# Fitting a nanobody to a DUF6916 protein

A glutamate sits on one strand of a DUF6916 family protein from Pseudoalteromonas, placing a negative charge in a site that also offers a phenylalanine, a greasy loop and several polar side chains. This protein is our target, and the binder is a nanobody (VHH). Every gain, loss or unchanged result described here is a computed estimate rather than a measurement, as is every structure.

Target sequence: MDILKREEIDSLINENLILIDPEGTQVELKVVEVESTILNGDEWDSFHVILEGTEAFHVPQGTYKFAHEKLGEIDMFMSPNSQTEYEIVVSRKRDA

Starting nanobody: EVQLVESGGGLVQAGGSLRLSCVASGITLSDYGMAWYRQPPGNERDWVATIKGSRLEYADSVKGRFTVSRDNAKNTLYLQMNSLEPEDTATYYCWDKLYQIWGQGTLVTVSS

This is the structural model for those sequences.
Amino acid sequence: MDILKREEIDSLINENLILIDPEGTQVELKVVEVESTILNGDEWDSFHVILEGTEAFHVPQGTYKFAHEKLGEIDMFMSPNSQTEYEIVVSRKRDA
Amino acid sequence: EVQLVESGGGLVQAGGSLRLSCVASGITLSDYGMAWYRQPPGNERDWVATIKGSRLEYADSVKGRFTVSRDNAKNTLYLQMNSLEPEDTATYYCWDKLYQIWGQGTLVTVSS
Repeated sequence: MDILKREEIDSLINENLILIDPEGTQVELKVVEVESTILNGDEWDSFHVILEGTEAFHVPQGTYKFAHEKLGEIDMFMSPNSQTEYEIVVSRKRDA
Repeated sequence: EVQLVESGGGLVQAGGSLRLSCVASGITLSDYGMAWYRQPPGNERDWVATIKGSRLEYADSVKGRFTVSRDNAKNTLYLQMNSLEPEDTATYYCWDKLYQIWGQGTLVTVSS
């Protein structure tokens, strides 16, 4: 199972990812921010990705397939911050 | 261990008010972000509100009636619910965006 790496998503700021739900419905979400979280440090490698949709739809919290030419397909857990803004938090424990 | 515990749910008449609490343990509440969700009977869990730093966001269906706040000294997130309607009947959950954990939920029933 691949975990999203910050370098991969940093290059995609202002590009759209395709979110694919389990029923095959697709929406576009624009990558608008990639930043370290307050967990990031000696013990954790942790960052968030902020995604922007539109008022035409609202994606409930869940795990979805995200697709982009440079990423392929990767499953990620996403939660809403507002009607149109969403967040993915990636955290992994660093080696000792 | 990190844990969120909701409380304050109950039965209330339409037009009434309730205040829900979400107490965190194993972490200190931070400015990173937390949210309230609700699951109406037989339905999916719906987003209700987000607090992230000083930013507050509400679903349209609750805007003007619900208010999120926190008390860092008590390590507690609150949801003040006013002008309750039968459609607000649900189990309410708090959720920590950084650690991505849920509480157990607290049931709110609004009678007509």

Numbering runs sequentially along each chain and follows no antibody scheme. The glutamate is target E87, and at the start it meets all three binding loops of the nanobody: Y32 in CDR1, K52 in CDR2 and K97 in CDR3. Each step makes substitutions in the current lead, the best nanobody so far, and they carry forward only if they improve on it.

## Around the glutamate and the greasy loop

What happens with S to T at position 30 and Y to L at position 32, both in CDR1? Predicted affinity falls. Y32 lies against target T37, E87 and V89 and hydrogen bonds to H48 and E87. Leucine cannot make those bonds and settles against target I38, which binder L98 stops contacting. Position 30 only grazes I38 either way, so position 32 is the likelier cause.

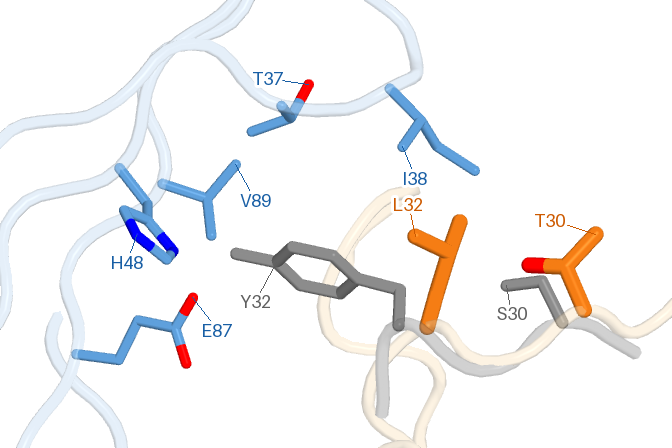
Y to L at position 32 and S to T at position 30, with old side chains gray, new ones orange, and target T37, I38, H48, E87 and V89 blue. In every panel, a dashed line is a polar contact in that particular model; the text follows the consensus of the predictions, so the two can differ.

How does CDR3 take L to N at position 98 with Y to R at position 99? The predicted effect is strongly negative. In the current lead, L98 rests on target T37, I38 and L39, the greasy loop, and Y99 also covers L39. The variant cannot be placed reliably, but an amide and a charge are plausibly poor partners for that surface.

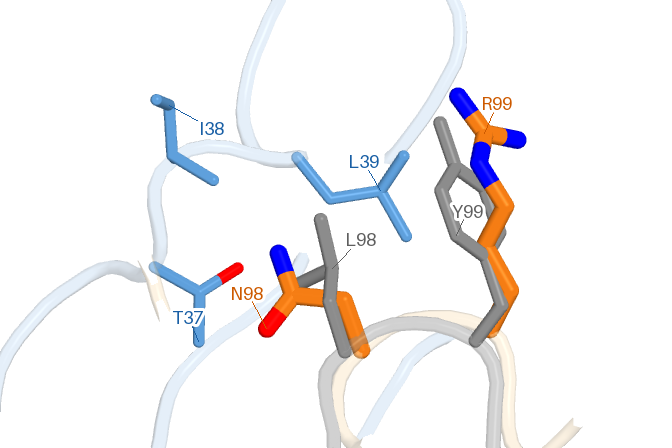
L to N at position 98 and Y to R at position 99, beside target T37, I38 and L39.

What about Y to R at position 32 and K to I at position 97? Computed binding goes up, and this design becomes the current lead. R32 gives up the tyrosine's contacts and only brushes target I38. I97 loses the lysine's hydrogen bonds to target S79, N81 and the P80 backbone, but stays against E87. Meanwhile, binder Y37 gains a bond to that backbone and Q100 presses against target V89. Avoiding the cost of burying a lysine may help, though neither substitution is tested alone.

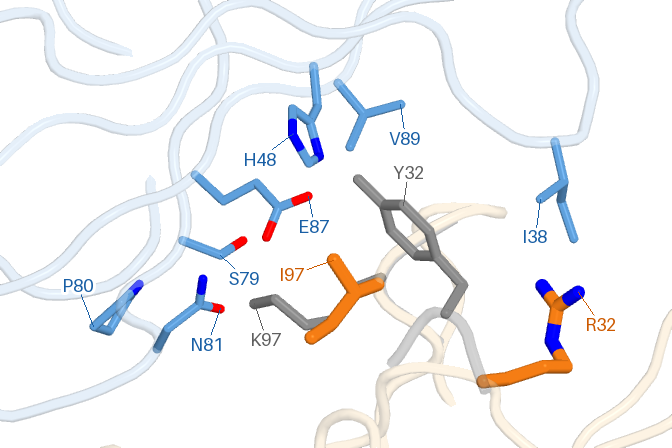
K to I at position 97 and Y to R at position 32, with target I38, S79, P80, N81 and E87.

Where do K to S at position 52 and I to Q at position 97 take this design? Predicted affinity falls sharply, and no dependable bound structure emerges. Serine cannot replace the salt bridge from K52 to target E87, while glutamine puts a polar group where I97 meets the same glutamate. The missing charge is a reasonable suspect, but both may contribute.

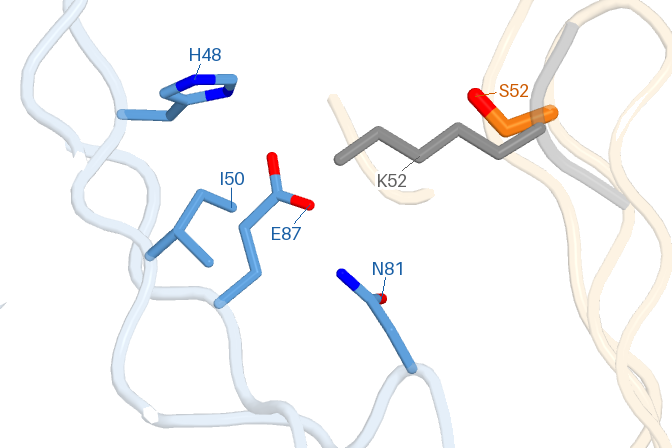
K to S at position 52, overlaid on the earlier design's pose, with target H48, I50, N81 and E87.

What follows from I to Y at position 97 and L to P at position 98? Computed binding goes down a long way, leaving the nanobody's placement uncertain. Tyrosine may be too bulky for the spot beside target E87. Proline restricts the CDR3 backbone and removes the leucine that covers target T37, I38 and L39.

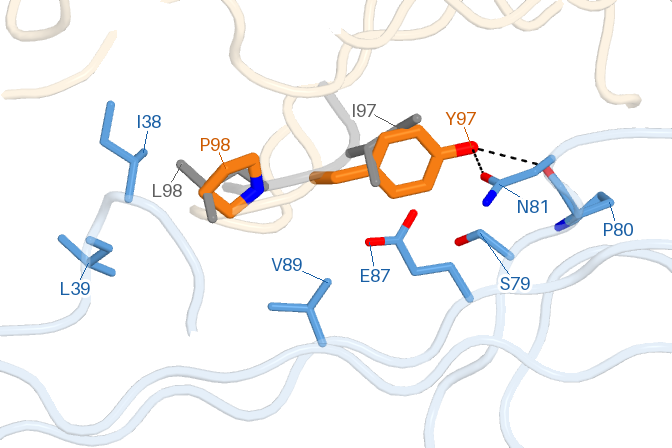
I to Y at position 97 and L to P at position 98, near target I38, L39, N81 and E87.

## The F77 strand and the loop that follows

What does Q to M at position 100 do by itself? Its predicted effect is negative. This CDR3 glutamine sits against target F77 and V89, whereas methionine only skims them. Both target residues are hydrophobic, yet the greasier side chain makes less contact, which suggests that fit matters more here than hydrophobicity.

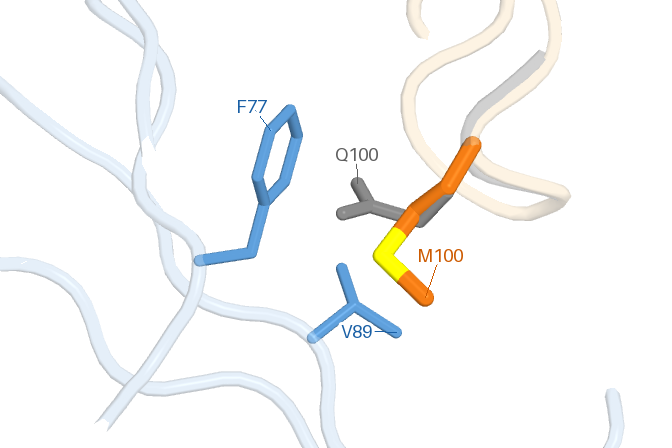
Q to M at position 100, with target F77 and V89.

How does CDR2 respond to T to V at position 50 and K to S at position 52? Predicted affinity falls steeply, with no trustworthy model of the complex. T50 touches target N81 and hydrogen bonds to its backbone, and valine has a similar shape but no hydroxyl. The lysine that pairs with target E87 is also gone, so the two losses cannot be separated.

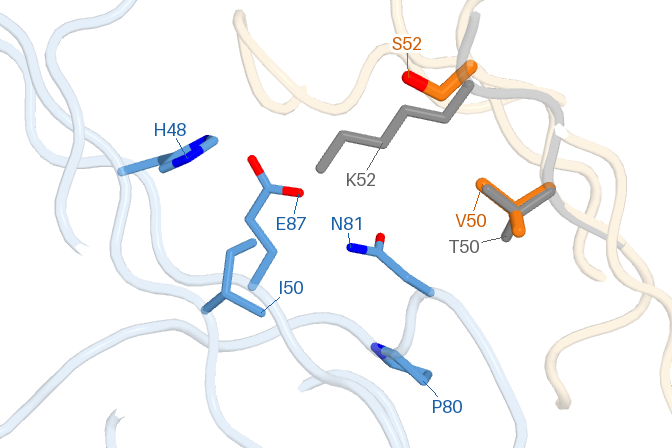
K to S at position 52 and T to V at position 50, overlaid on the earlier pose, with target P80, N81 and E87.

And I to N at position 97, alone? The predicted effect is roughly neutral, so the current lead keeps isoleucine. Asparagine trades packing against target E87 for hydrogen bonds to S79 and E87. However, binder Y37 loses its bond to the target P80 backbone, and Q100 loses its contact with target V89. The gains and losses appear to cancel.

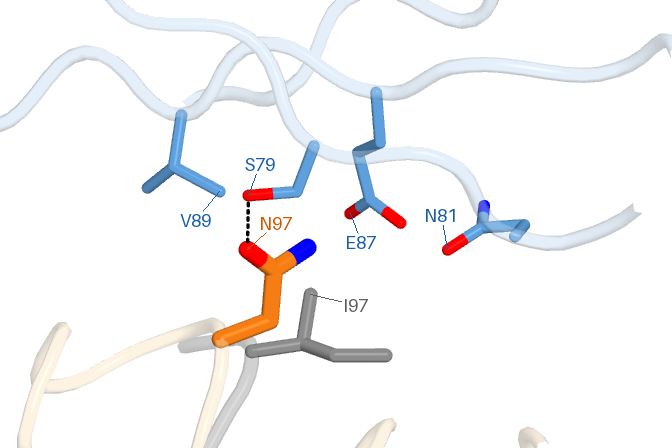
I to N at position 97, among target S79, N81, E87 and V89.

What comes of T to I at position 50 with Y to F at position 99? Computed binding goes down. Both substitutions remove a hydroxyl. F99 still meets target L39, and I50 still meets target N81 but without the backbone bond. Binder E44 and R45 gain contacts with target P60 and Q61, respectively, while binder E57, W95 and I97 lose theirs with S82, Q61 and E87. This suggests a shift in how the nanobody sits.

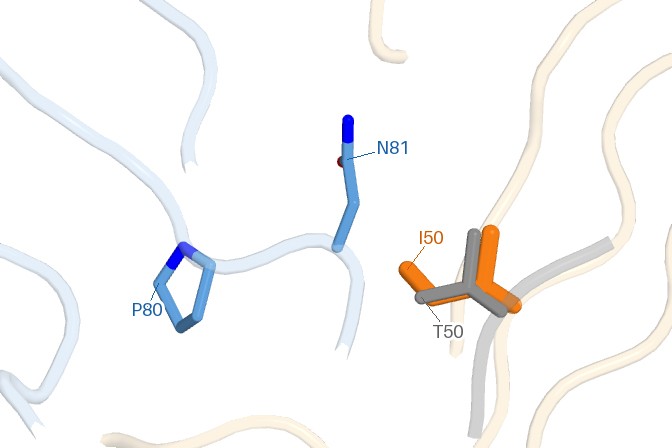
T to I at position 50, beside target P80 and N81.

Does T to S at position 50 make a difference? The predicted effect is strongly negative, and the bound arrangement becomes uncertain. Serine retains a hydroxyl but lacks threonine's methyl group. A hydroxyl alone therefore seems insufficient beside target N81, and the branched shape may help with packing or orientation.

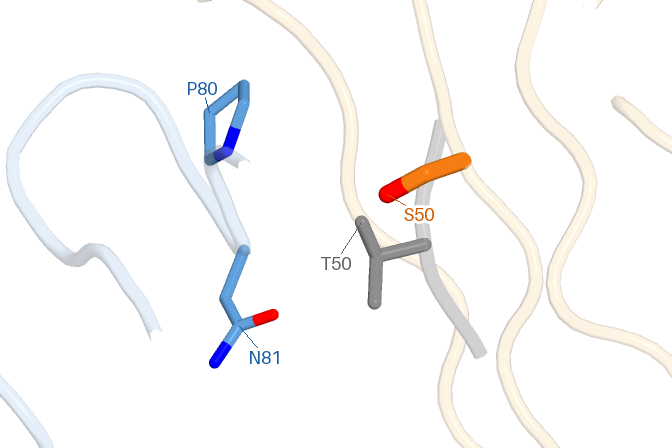
T to S at position 50, with target P80 and N81.

## Across the binding loops and framework

What is the effect of R to K at position 32 and L to S at position 98? Predicted affinity falls a great deal. Position 32 keeps its charge and its glancing contact with target I38. Serine, though, makes only faint contact with target I38, L39 and V89, where leucine fits closely against T37, I38 and L39. Lost hydrophobic packing is the likelier explanation.

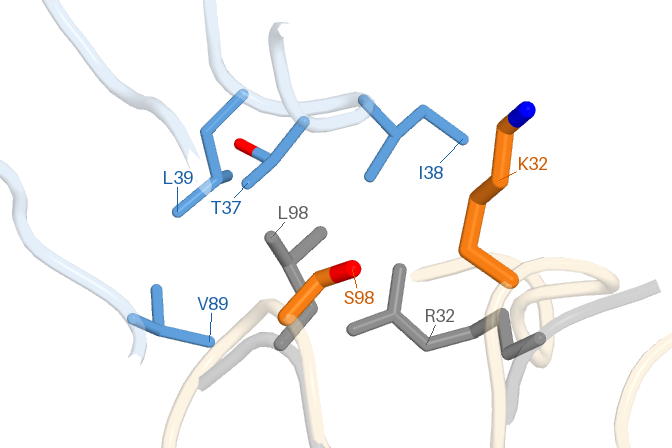
L to S at position 98 and R to K at position 32, with target T37, I38, L39 and V89.

How about W to L at position 95, at the base of CDR3? Computed binding goes down sharply. The tryptophan spans target Q61 and F77, and the variant yields no reliable complex. Leucine is hydrophobic too, but probably cannot stand in for such a broad, flat ring system.

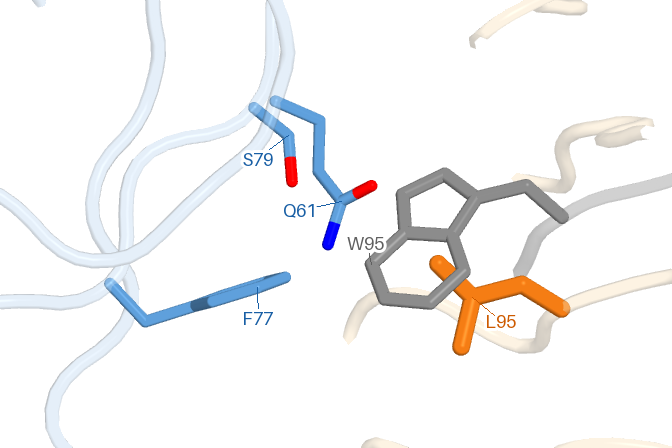
W to L at position 95, near target Q61, F77 and S79.

What do M to L at position 34 and E to N at position 57 bring? Predicted affinity rises, and both join the current lead. Position 34 in CDR1 has no consistent target contact before or after, while position 57 in CDR2 stays against target S82. In the framework, Y37 leaves target P80 and hydrogen bonds to Q61, and W47 gains contact with target H58. Binder T50 loses its bond to the N81 backbone, so that bond seems dispensable. Removing a negative charge facing an acidic site could help, as could altered packing inside the nanobody.

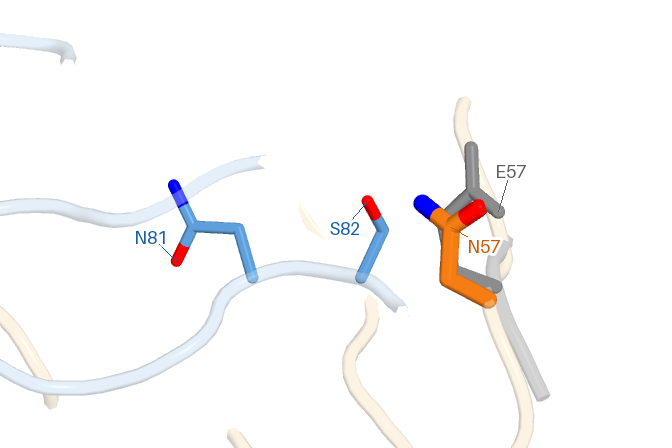
E to N at position 57, beside target N81 and S82.

## CDR3 and CDR2 against the strands and greasy loop

How do R to Y at position 32 and Y to G at position 99 fare? The predicted effect is negative. The restored tyrosine leans on target I38 without recovering its original hydrogen bonds. Glycine gives up the contact with target L39 and may also make CDR3 too flexible.

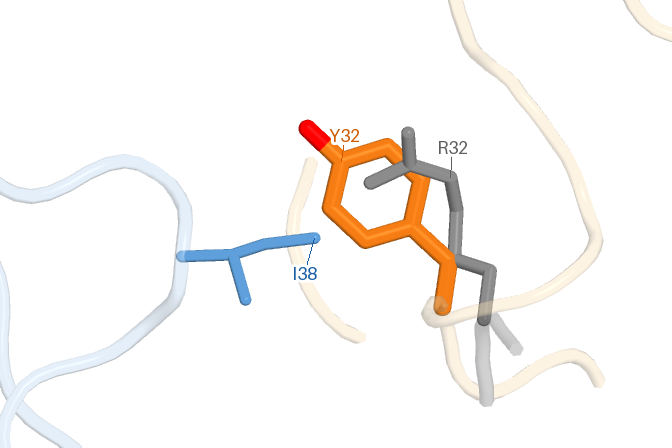
R to Y at position 32, with target I38.

What if I to L at position 97 accompanies Y to R at position 99? Computed binding goes down markedly. Isoleucine's close contact with target E87 gives way to light touches on N81, E87 and V89, and arginine hardly reaches target L39. Packing loosens at both positions, so either substitution could be responsible.

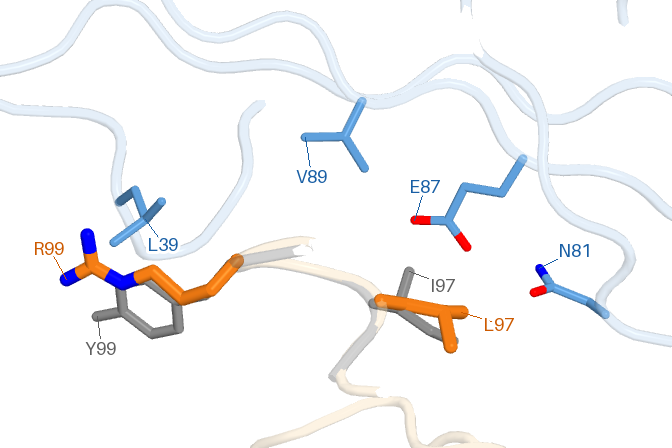
I to L at position 97 and Y to R at position 99, with target L39, N81, E87 and V89.

What results from R to K at position 55, in CDR2, and Q to F at position 100? Predicted affinity falls substantially. Lysine keeps the charge but loses the salt bridge to target E85, perhaps for lack of arginine's reach. F100 still contacts target F77. Elsewhere, binder I97 gains target V89 and Y37 loses its bond to target Q61. The lost polar links may outweigh the added packing.

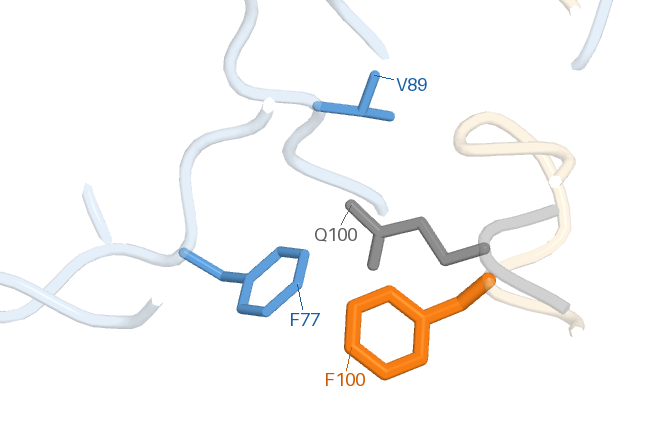
Q to F at position 100, beside target F77 and V89.

What does Q to N at position 100 change? The predicted effect is large and negative, with no credible placement for the nanobody. Asparagine has the same amide on a chain one carbon shorter. Glutamine's length may be what lets it lie against target F77, though the methionine result suggests that length alone is not enough.

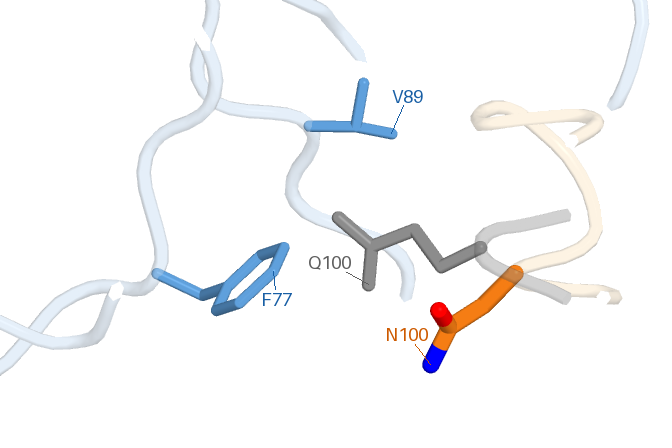
Q to N at position 100, with target F77 and V89.

How does Y to L at position 99 play out? Computed binding goes up, and the current lead takes on the leucine. Tyrosine rests against target L39, whereas leucine makes no lasting contact with the target. The contacts do not explain this gain.

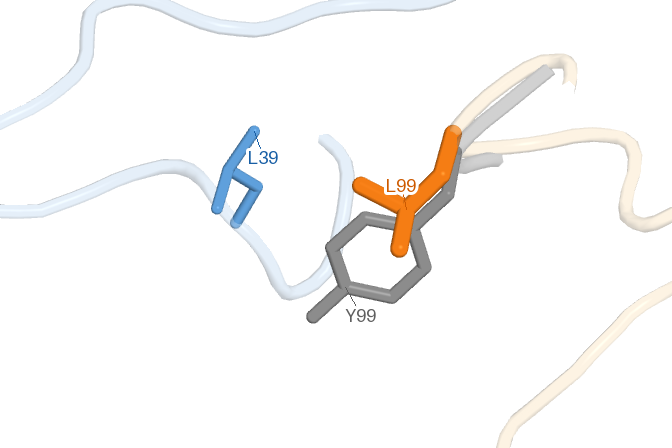
Y to L at position 99, with target L39.

What happens with K to F at position 52 and L to V at position 98? Predicted affinity falls heavily, and the complex cannot be modelled with confidence. Phenylalanine cannot form the salt bridge to target E87, and the shorter valine may cover less of T37, I38 and L39. Either could account for the result.

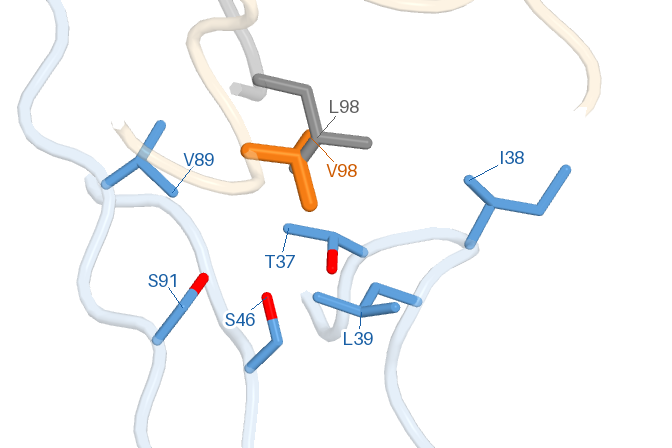
L to V at position 98, near target T37, I38, L39 and V89.

## The whole interface

The best design carries five substitutions: Y to R at position 32, M to L at position 34, E to N at position 57, K to I at position 97 and Y to L at position 99. Its computed binding is far better than the starting nanobody's, and its interface is predicted with confidence.

Final nanobody: EVQLVESGGGLVQAGGSLRLSCVASGITLSDRGLAWYRQPPGNERDWVATIKGSRLNYADSVKGRFTVSRDNAKNTLYLQMNSLEPEDTATYYCWDILLQIWGQGTLVTVSS

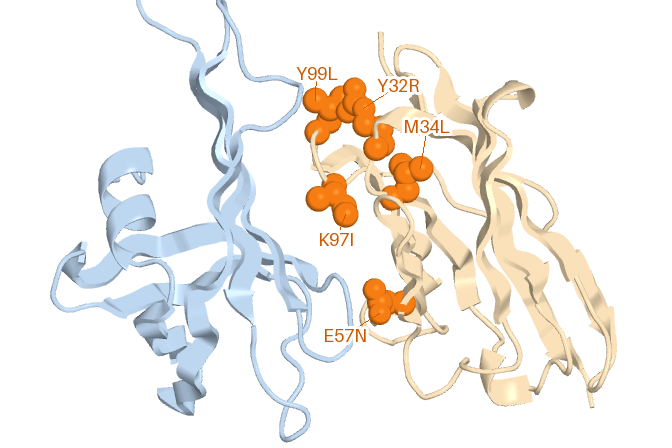
The final complex, with the target pale blue, the binder pale orange and side chains that differ from the start as orange spheres.

For this target, the predictions favor positive charges facing its glutamates: lysine at binder position 52 for E87 and arginine at 55 for E85. They also favor leucine at 98 against the loop of T37, I38 and L39. Every variant that replaces one of these fares much worse, although each carries a second substitution.

Single substitutions give firmer support to tryptophan at 95 and glutamine at 100, both against target F77, and to threonine at 50 against target N81. Position 97 accepts isoleucine or asparagine about equally, and 99 prefers leucine to tyrosine. The framework, never varied here, completes the modelled interface, with Y37 and W102 on target Q61 and W47 across target H58, P80, N81 and S82.

The predictions argue against removing either salt bridge, putting a polar residue or proline at 98, or placing arginine at 99. They also discourage trimming the side chains at 50, 95 and 100, where even a chemically similar replacement brings a large computed loss.